Nanobody substitutions against DEHA2G17182p

Target, DEHA2G17182p from Debaryomycetaceae (possibly one domain): MSAETKPININEFQIAIKDLSDENLHSIKNQLINSISKLEDTDDILENEIISTKEEISNLKESESHDQLKNDLDLYSESIEENTIVIENQNQRLVALNEELKRRGLVTSESGKEDNGVYL

Starting nanobody, numbered sequentially along the chain: QVQLQESGGGLVQPGGSLRLSCAASGSIFSILIMGWYRQTPGNQRELVATINSSGSIAYADSLKGRFTISRENAENTVYLQMNSLKPEDTAIYYCKYLLRGADGATGIYWGQGTQVTVSS

Computed backbone of the complex, before any changes:
Amino acid sequence: MSAETKPININEFQIAIKDLSDENLHSIKNQLINSISKLEDTDDILENEIISTKEEISNLKESESHDQLKNDLDLYSESIEENTIVIENQNQRLVALNEELKRRGLVTSESGKEDNGVYL
Amino acid sequence: QVQLQESGGGLVQPGGSLRLSCAASGSIFSILIMGWYRQTPGNQRELVATINSSGSIAYADSLKGRFTISRENAENTVYLQMNSLKPEDTAIYYCKYLLRGADGATGIYWGQGTQVTVSS
């Protein structure tokens, strides 16, 4: 992502989460899981839109419209790149959260304290 | 969170005109592409027109000259002016936006569609 996106860096995030309650950690974890899932779905939609736009370009005779739709392809591709960087940053935060939960003895297998729970 | 709403469809005689509007609402940071598509029964959606953030426009070849796309940035609204309407223009018209939400993620949004019927 661009320098204009100003998330807390991973080192600052790792320090900050040590002061949070167990409930806040689980809530943030669930928010990240949901956000990553939505971004991955969005990227799939964007990939399909790139395919559709290439087909539209091949069906048009007007070269000015070709150039304009090619600019749209660039926008779709840039959007995927930006979303991918956000996903990578959120995965780094998810790893840090899981390490802190493990340090507190709160990470269990498929069940346990998180059973029946969507923390968000 | 982001919602698109089309309006302006209806019944019109051949040779008549309609103006479609599509307004985007919600937590929007920027809009990259606005567009119109249409769908007749038994067929896939087809391109009508797009306009991007730089003002560049593409039209389906057969519609250029009769249809005009425009935008109003202050209202997050795209318009489609349809002139010299023909029975074959009968379709459900959908707006589509590529936009970046306030969460920094970029995605594609579709409206629910508005019916245009050109009866002889």

All structures were computed rather than measured, and every effect reported rests on how a prediction model scored the interface.

Mutant 1, I33L/A58P. In the starting binder, which was the first baseline, Ile33 of CDR1 rested against target Asp72, Leu75 and Tyr76. Ala58 of CDR2 touched target Ser65 and Leu69 and hydrogen bonded to Gln68 through its backbone. Predicted binding was reduced, and the model found no reliable placement for the binder. Proline lacks a backbone NH and may have disturbed the Gln68 bond, although Leu33 could also have been responsible.

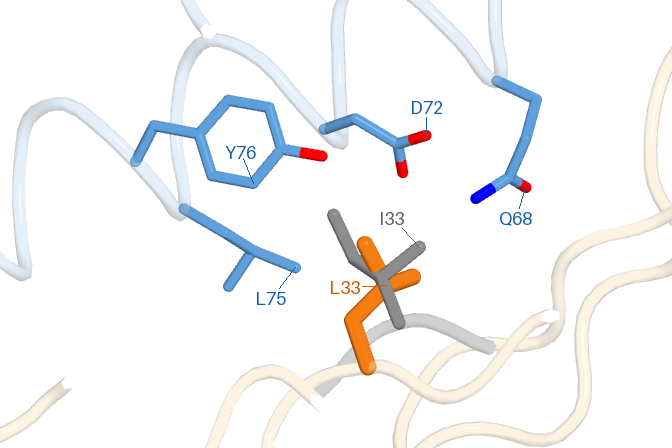
I33L near target Gln68, Asp72, Leu75 and Tyr76, with the old side chain gray, the new one orange and target residues blue. Throughout, dashed lines are the polar contacts of just the one model drawn; some don't hold up in repeat predictions, and the text doesn't count them.

Mutant 2, R100K/A102W/T106H. In CDR3, Arg100 formed a salt bridge with target Glu82, Ala102 had no lasting contact, and Thr106 lay against target Ser79 with a backbone hydrogen bond to Asn83. Predicted affinity increased greatly, and this mutant became the baseline. His106 retained those contacts, added a hydrogen bond to Ser79 and reached Glu82. Trp102 met target Glu4, while Lys100 had no consistent partner. A polar ring plausibly suited this polar stretch of helix, but no single substitution could be credited.

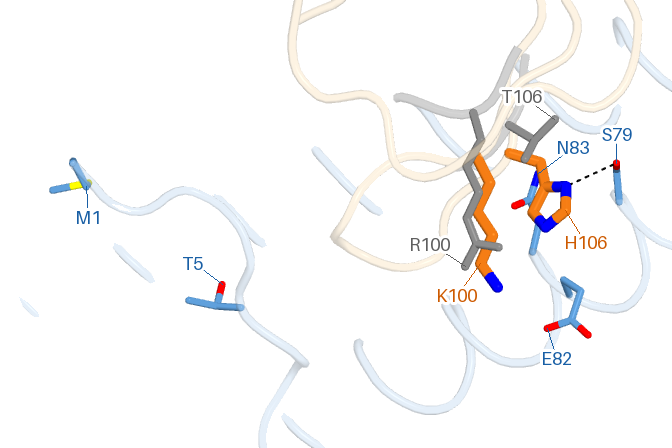
T106H and R100K with target Met1, Thr5, Ser79, Glu82 and Asn83.

Mutant 3, I33L/D103R. Binder Ile33 sat against target Asp72, Leu75 and Tyr76, and Asp103 of CDR3 only grazed target Val86. The pair was predicted to be strongly deleterious. The binder shifted, Leu33 lost Leu75, and Arg103 gained no contact. With Leu33 now in two inferior mutants, the β-branched shape of isoleucine seemed to fit better here, though neither mutant tested it alone.

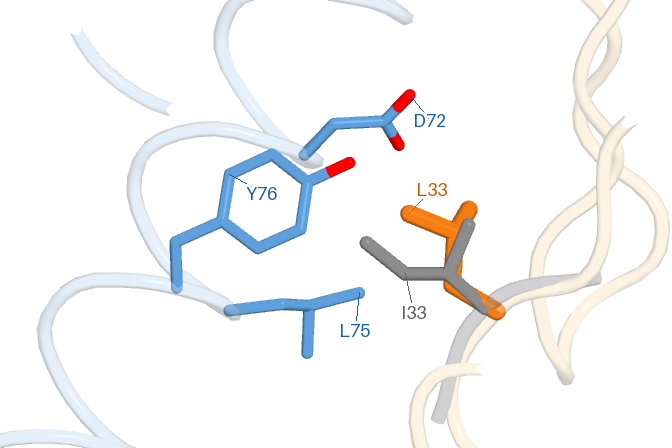
I33L with target Asp72, Leu75 and Tyr76.

Mutant 4, I33Y/A58I/I108V. Binder Ile33 contacted target Asp72, Leu75 and Tyr76, Ala58 contacted Gln68 and Leu69, and Ile108 of CDR3 covered Ile45, Leu46, Glu49 and Tyr76. This mutant was far inferior by the score and yielded no dependable complex. Larger side chains at 33 and 58 may have crowded the target helix, while valine may have underfilled the largely hydrophobic patch at 108.

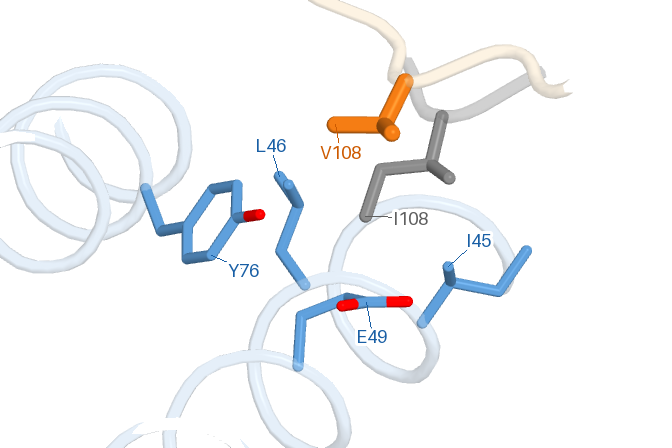
I108V with target Ile45, Leu46, Glu49 and Tyr76.

Mutant 5, L32Y/I57E. Leu32 of CDR1 brushed target Leu75 and Ser79, and Ile57 of CDR2 lightly touched target Gln68. Predicted binding was sharply reduced. Tyr32 settled against Leu75, but Glu57 found no stable partner, and binder Leu47, Ala58 and Asp61 lost contact with target Glu56, Leu69 and Leu60, respectively. Extra negative charge facing an acidic target may have loosened this end of the interface.

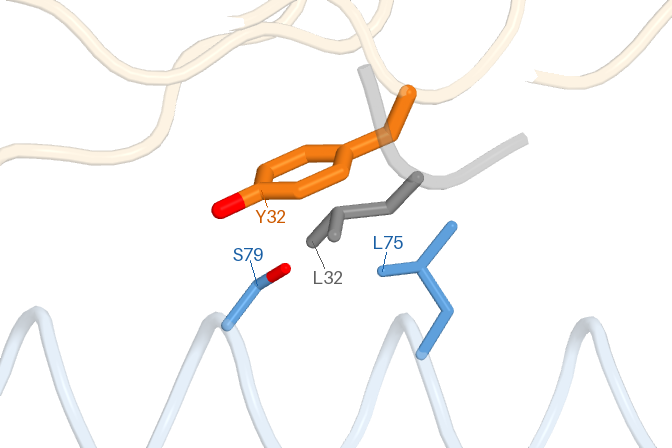
L32Y with target Leu75 and Ser79.

Mutant 6, L98E/H106N. In CDR3, Leu98 lay on target Leu75 and Tyr76, while His106 engaged target Ser79, Glu82 and Asn83. Predicted affinity decreased. Asn106 hydrogen bonded to all three of those residues, and Glu98 touched target Leu46 and Tyr76 and bonded to Ser79, but left Leu75. The new hydrogen bonds probably could not repay the cost of placing a carboxylate among hydrophobic side chains, or of losing the histidine ring.

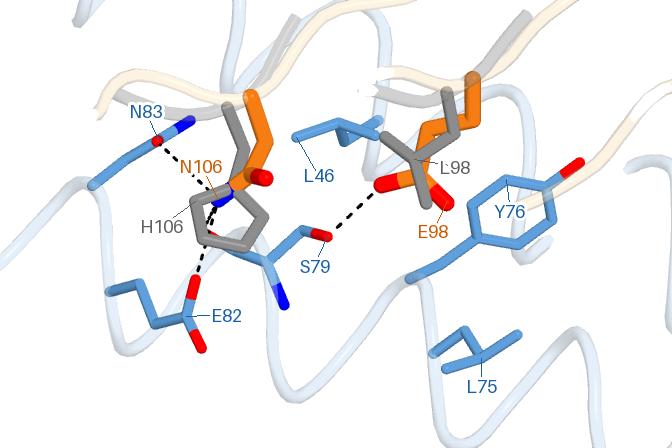
H106N and L98E with target Leu46, Leu75, Tyr76, Ser79, Glu82 and Asn83.

Mutant 7, A58E/K96E. Binder Ala58 touched target Gln68 and Leu69. Lys96 of CDR3 made a salt bridge with target Glu49 and a hydrogen bond to Tyr76. The substitutions were predicted to be highly deleterious. Glu96 kept neither interaction, Glu58 ended up near the like charge of target Glu56, and binder Ile33, Leu47 and Asp61 each lost a contact. Repulsion from the acidic surface was the likely cause, at either position or both.

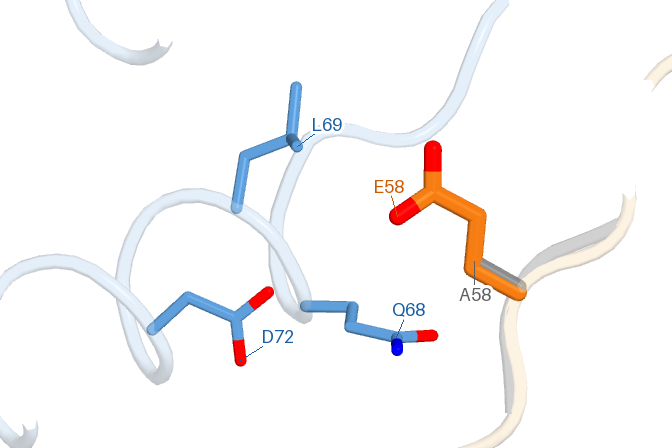
A58E with target Gln68, Leu69 and Asp72, the old binder superposed on the new pose.

Mutant 8, I57L/L98Y. Binder Ile57 made marginal contact with target Gln68, and Leu98 rested on target Leu75 and Tyr76. Predicted affinity decreased steeply, and the binder could not be placed with confidence. Tyrosine may have been too bulky for the site at 98, or leucine may have altered the CDR2 backbone beside Gln68. Without a reliable structure, both remained conjecture.

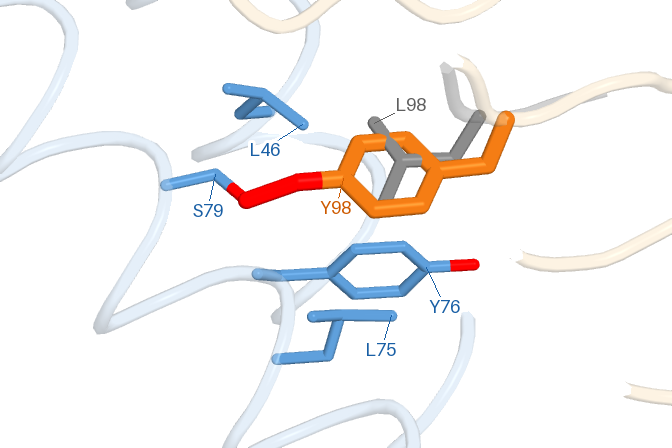
L98Y with target Leu46, Leu75, Tyr76 and Ser79.

Mutant 9, T50N/I108K. Thr50 of CDR2 was just within reach of target Leu69 and Asp72, and binder Ile108 lay across target Ile45, Leu46, Glu49 and Tyr76. Predicted binding was greatly reduced, again with no trustworthy pose. Although lysine could in principle pair with Glu49, its charge probably suited the neighboring hydrophobic residues poorly. The contribution of Asn50 was unresolved.

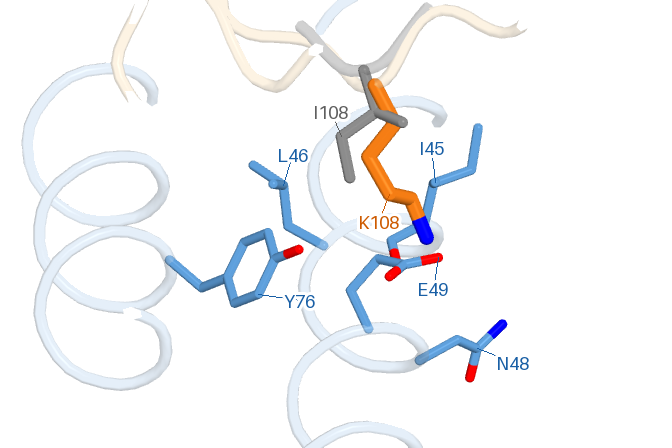
I108K with target Ile45, Leu46, Asn48, Glu49 and Tyr76, the mutant superposed on the baseline pose.

Mutant 10, N52Y/W102N. Asn52 of CDR2 hydrogen bonded to target Asp72 and touched Leu75, while binder Trp102 leaned on target Glu4. By the score, the mutant was much inferior. Tyr52 touched Asp72 without the hydrogen bond, Asn102 had no regular contact, and the binder moved, separating its Ile33 from target Asp72 and Leu75. A large ring replacing a short hydrogen bond donor may have forced that movement.

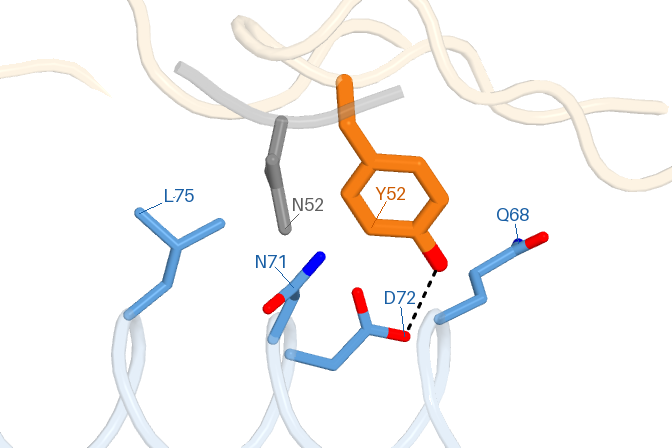
N52Y with target Gln68, Asn71, Asp72 and Leu75.

Mutant 11, L32K/L99I. Binder Leu32 skimmed target Leu75 and Ser79, and Leu99 of CDR3 had no persistent target contact. Predicted binding was improved, and both substitutions entered the baseline. Lys32 only grazed Leu75 and Ile99 still had no partner, so the contacts did not explain the gain. Long-range attraction to the acidic target or an effect on CDR3 shape was possible.

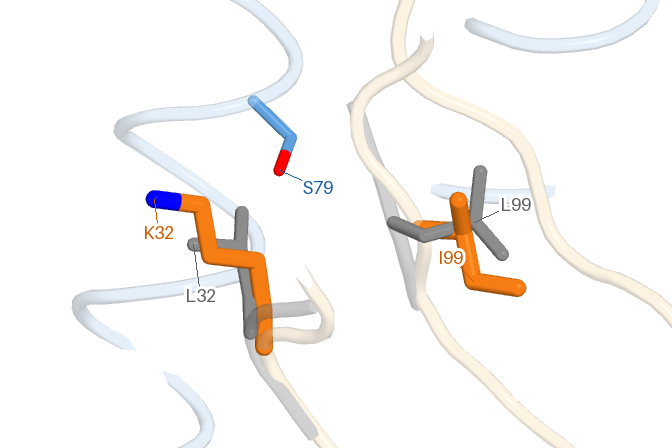
L32K and L99I with target Ser79.

Mutant 12, A58V/K100R. In this baseline, binder Ala58 touched target Ser65 and Leu69 and made a backbone hydrogen bond to Gln68. Lys100 formed a salt bridge with target Glu82 and a hydrogen bond to Thr5. The combination was predicted to be deleterious. Arg100 kept Glu82 but lost Thr5. Val58 made only faint contacts, and binder Ile33 and Thr50 both lost target Asp72, suggesting that even a modestly larger residue at 58 displaced the binder.

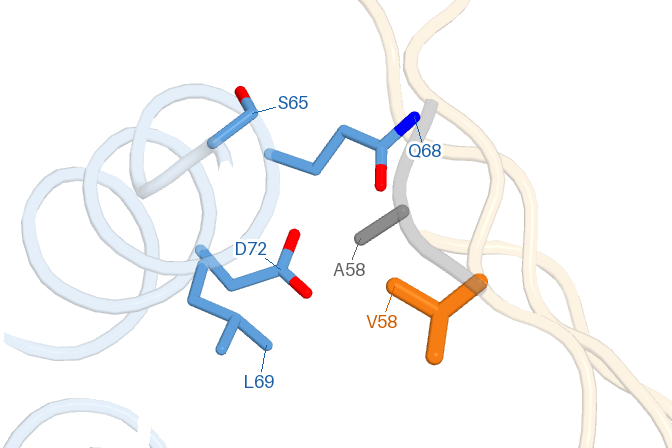
A58V with target Ser65, Gln68, Leu69 and Asp72.

Mutant 13, G104E/I108L. Gly104 of CDR3 lay at the fringe of target Thr5, Asn83 and Val86, and binder Ile108 contacted target Ile45, Leu46, Glu49 and Tyr76. Predicted affinity increased, making this the new baseline. Glu104 formed a salt bridge with target Lys6, Leu108 kept Ile45 and Glu49, and binder Leu98 gained target Ser79. Either the charge pair or a better hydrophobic fit could have accounted for the gain.

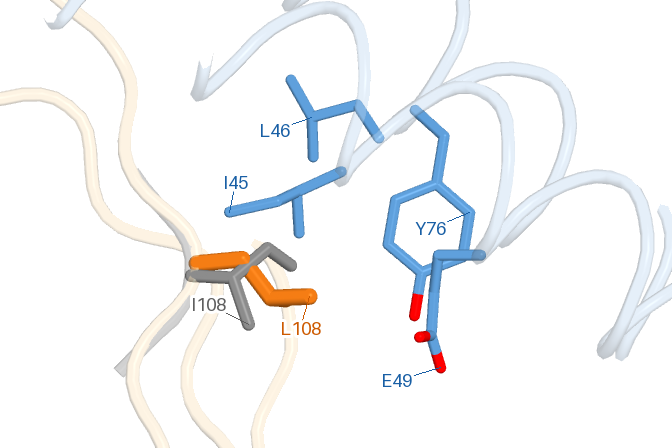
I108L with target Ile45, Leu46, Glu49 and Tyr76.

Mutant 14, S27V/I57V/G107S. Ser27 of CDR1 and Gly107 of CDR3 lightly contacted target Ala3 and Thr42, respectively, and the backbone of binder Ile57 bonded to target Gln68. Predicted binding was markedly reduced. Val57 preserved its bond, Val27 lost Ala3, and Ser107 brushed target Lys38 and Thr42. Binder Asp103 gained target Gln90 and Arg93, but Asn52 lost its bond to target Asp72 and Leu98 left Ser79. Replacing the flexible glycine may have reshaped CDR3 at the expense of central contacts.

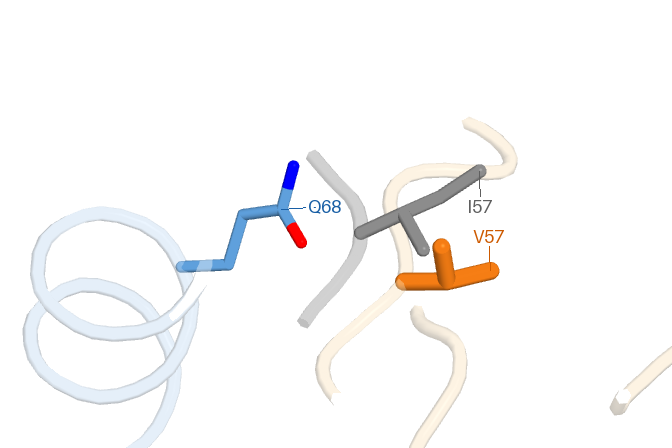
I57V with target Gln68.

Mutant 15, A58G/L108H. Binder Ala58 touched target Leu69 and bonded through its backbone to Gln68, while Leu108 rested on target Ile45 and Glu49. This mutant was far inferior by the score. Gly58 retained only a glancing contact with Gln68, His108 lay against Ile45 and Leu46, and binder Leu47, Thr50 and Asp61 each lost an interaction. The alanine methyl may have helped seat CDR2, and histidine was perhaps too polar for position 108.

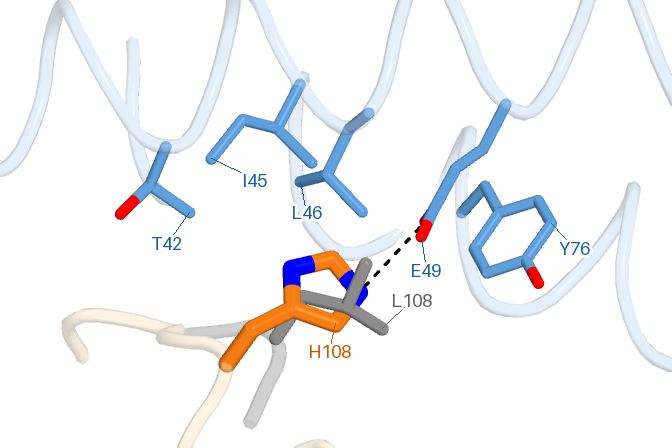
L108H with target Thr42, Ile45, Leu46, Glu49 and Tyr76.

Mutant 16, W102I/E104G. Binder Trp102 lay against target Ala3 and Glu4, and Glu104 paired with target Lys6. The substitutions were predicted to be about neutral, and the baseline was retained. Ile102 only grazed target Thr5, and Gly104 lost the salt bridge. Unless the two effects cancelled, these contacts with the target's N-terminal loop mattered little, which hinted that Leu108 had contributed more to mutant 13 than Glu104.

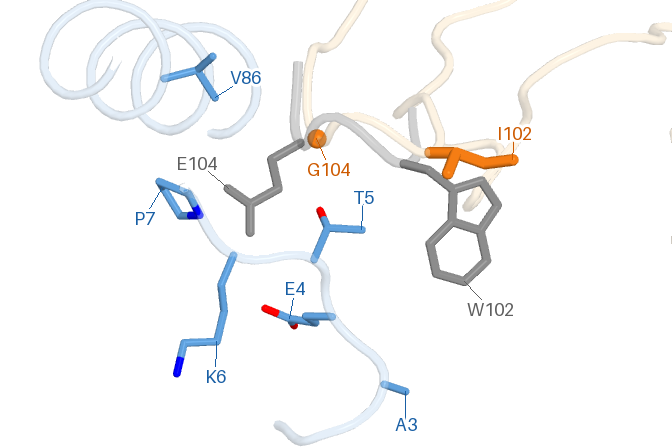
E104G and W102I with target Ala3, Glu4, Thr5, Lys6, Pro7 and Val86.

The best design was mutant 13, carrying L32K/L99I/R100K/A102W/G104E/T106H/I108L. Its interface was modelled with confidence, and its predicted binding was far better than that of the starting nanobody.

Final sequence: QVQLQESGGGLVQPGGSLRLSCAASGSIFSIKIMGWYRQTPGNQRELVATINSSGSIAYADSLKGRFTISRENAENTVYLQMNSLKPEDTAIYYCKYLIKGWDEAHGLYWGQGTQVTVSS

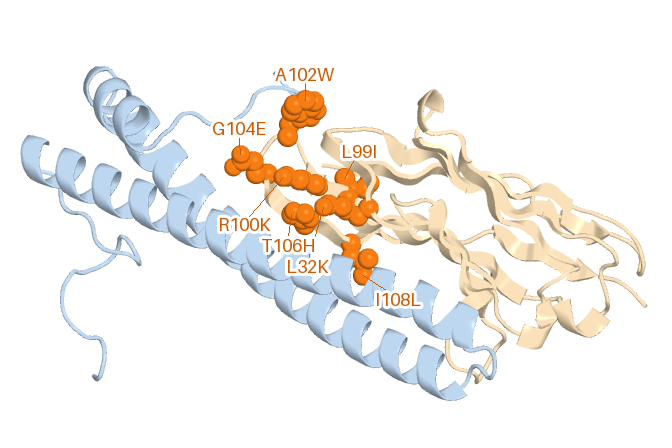
The final complex, with the target pale blue, the binder pale orange and side chains that differ from the start as orange spheres.

Because every mutant combined substitutions, the preferences at single positions were inferred. The predictions favored medium-sized aliphatic side chains on the target's hydrophobic patches: binder Ile33 and Leu98 on target Leu75 and Tyr76, and leucine or isoleucine at 108 on target Ile45. Around these, they favored complementary polar groups, with binder Lys96 at target Glu49, Lys100 at Glu82, Thr50 and Asn52 at Asp72, and His106 along Ser79, Glu82 and Asn83. They also favored keeping binder Ile57 and Ala58, whose backbones bonded to target Gln68. All five replacements of Ala58, larger or smaller, occurred in inferior mutants.

Contacts from binder positions 102 and 104 to the target's N-terminal loop appeared dispensable. The predictions disfavored mutants with acidic residues at 57, 58, 96 or 98, tyrosine at 33, 52 or 98, or a smaller, polar or charged side chain at 108.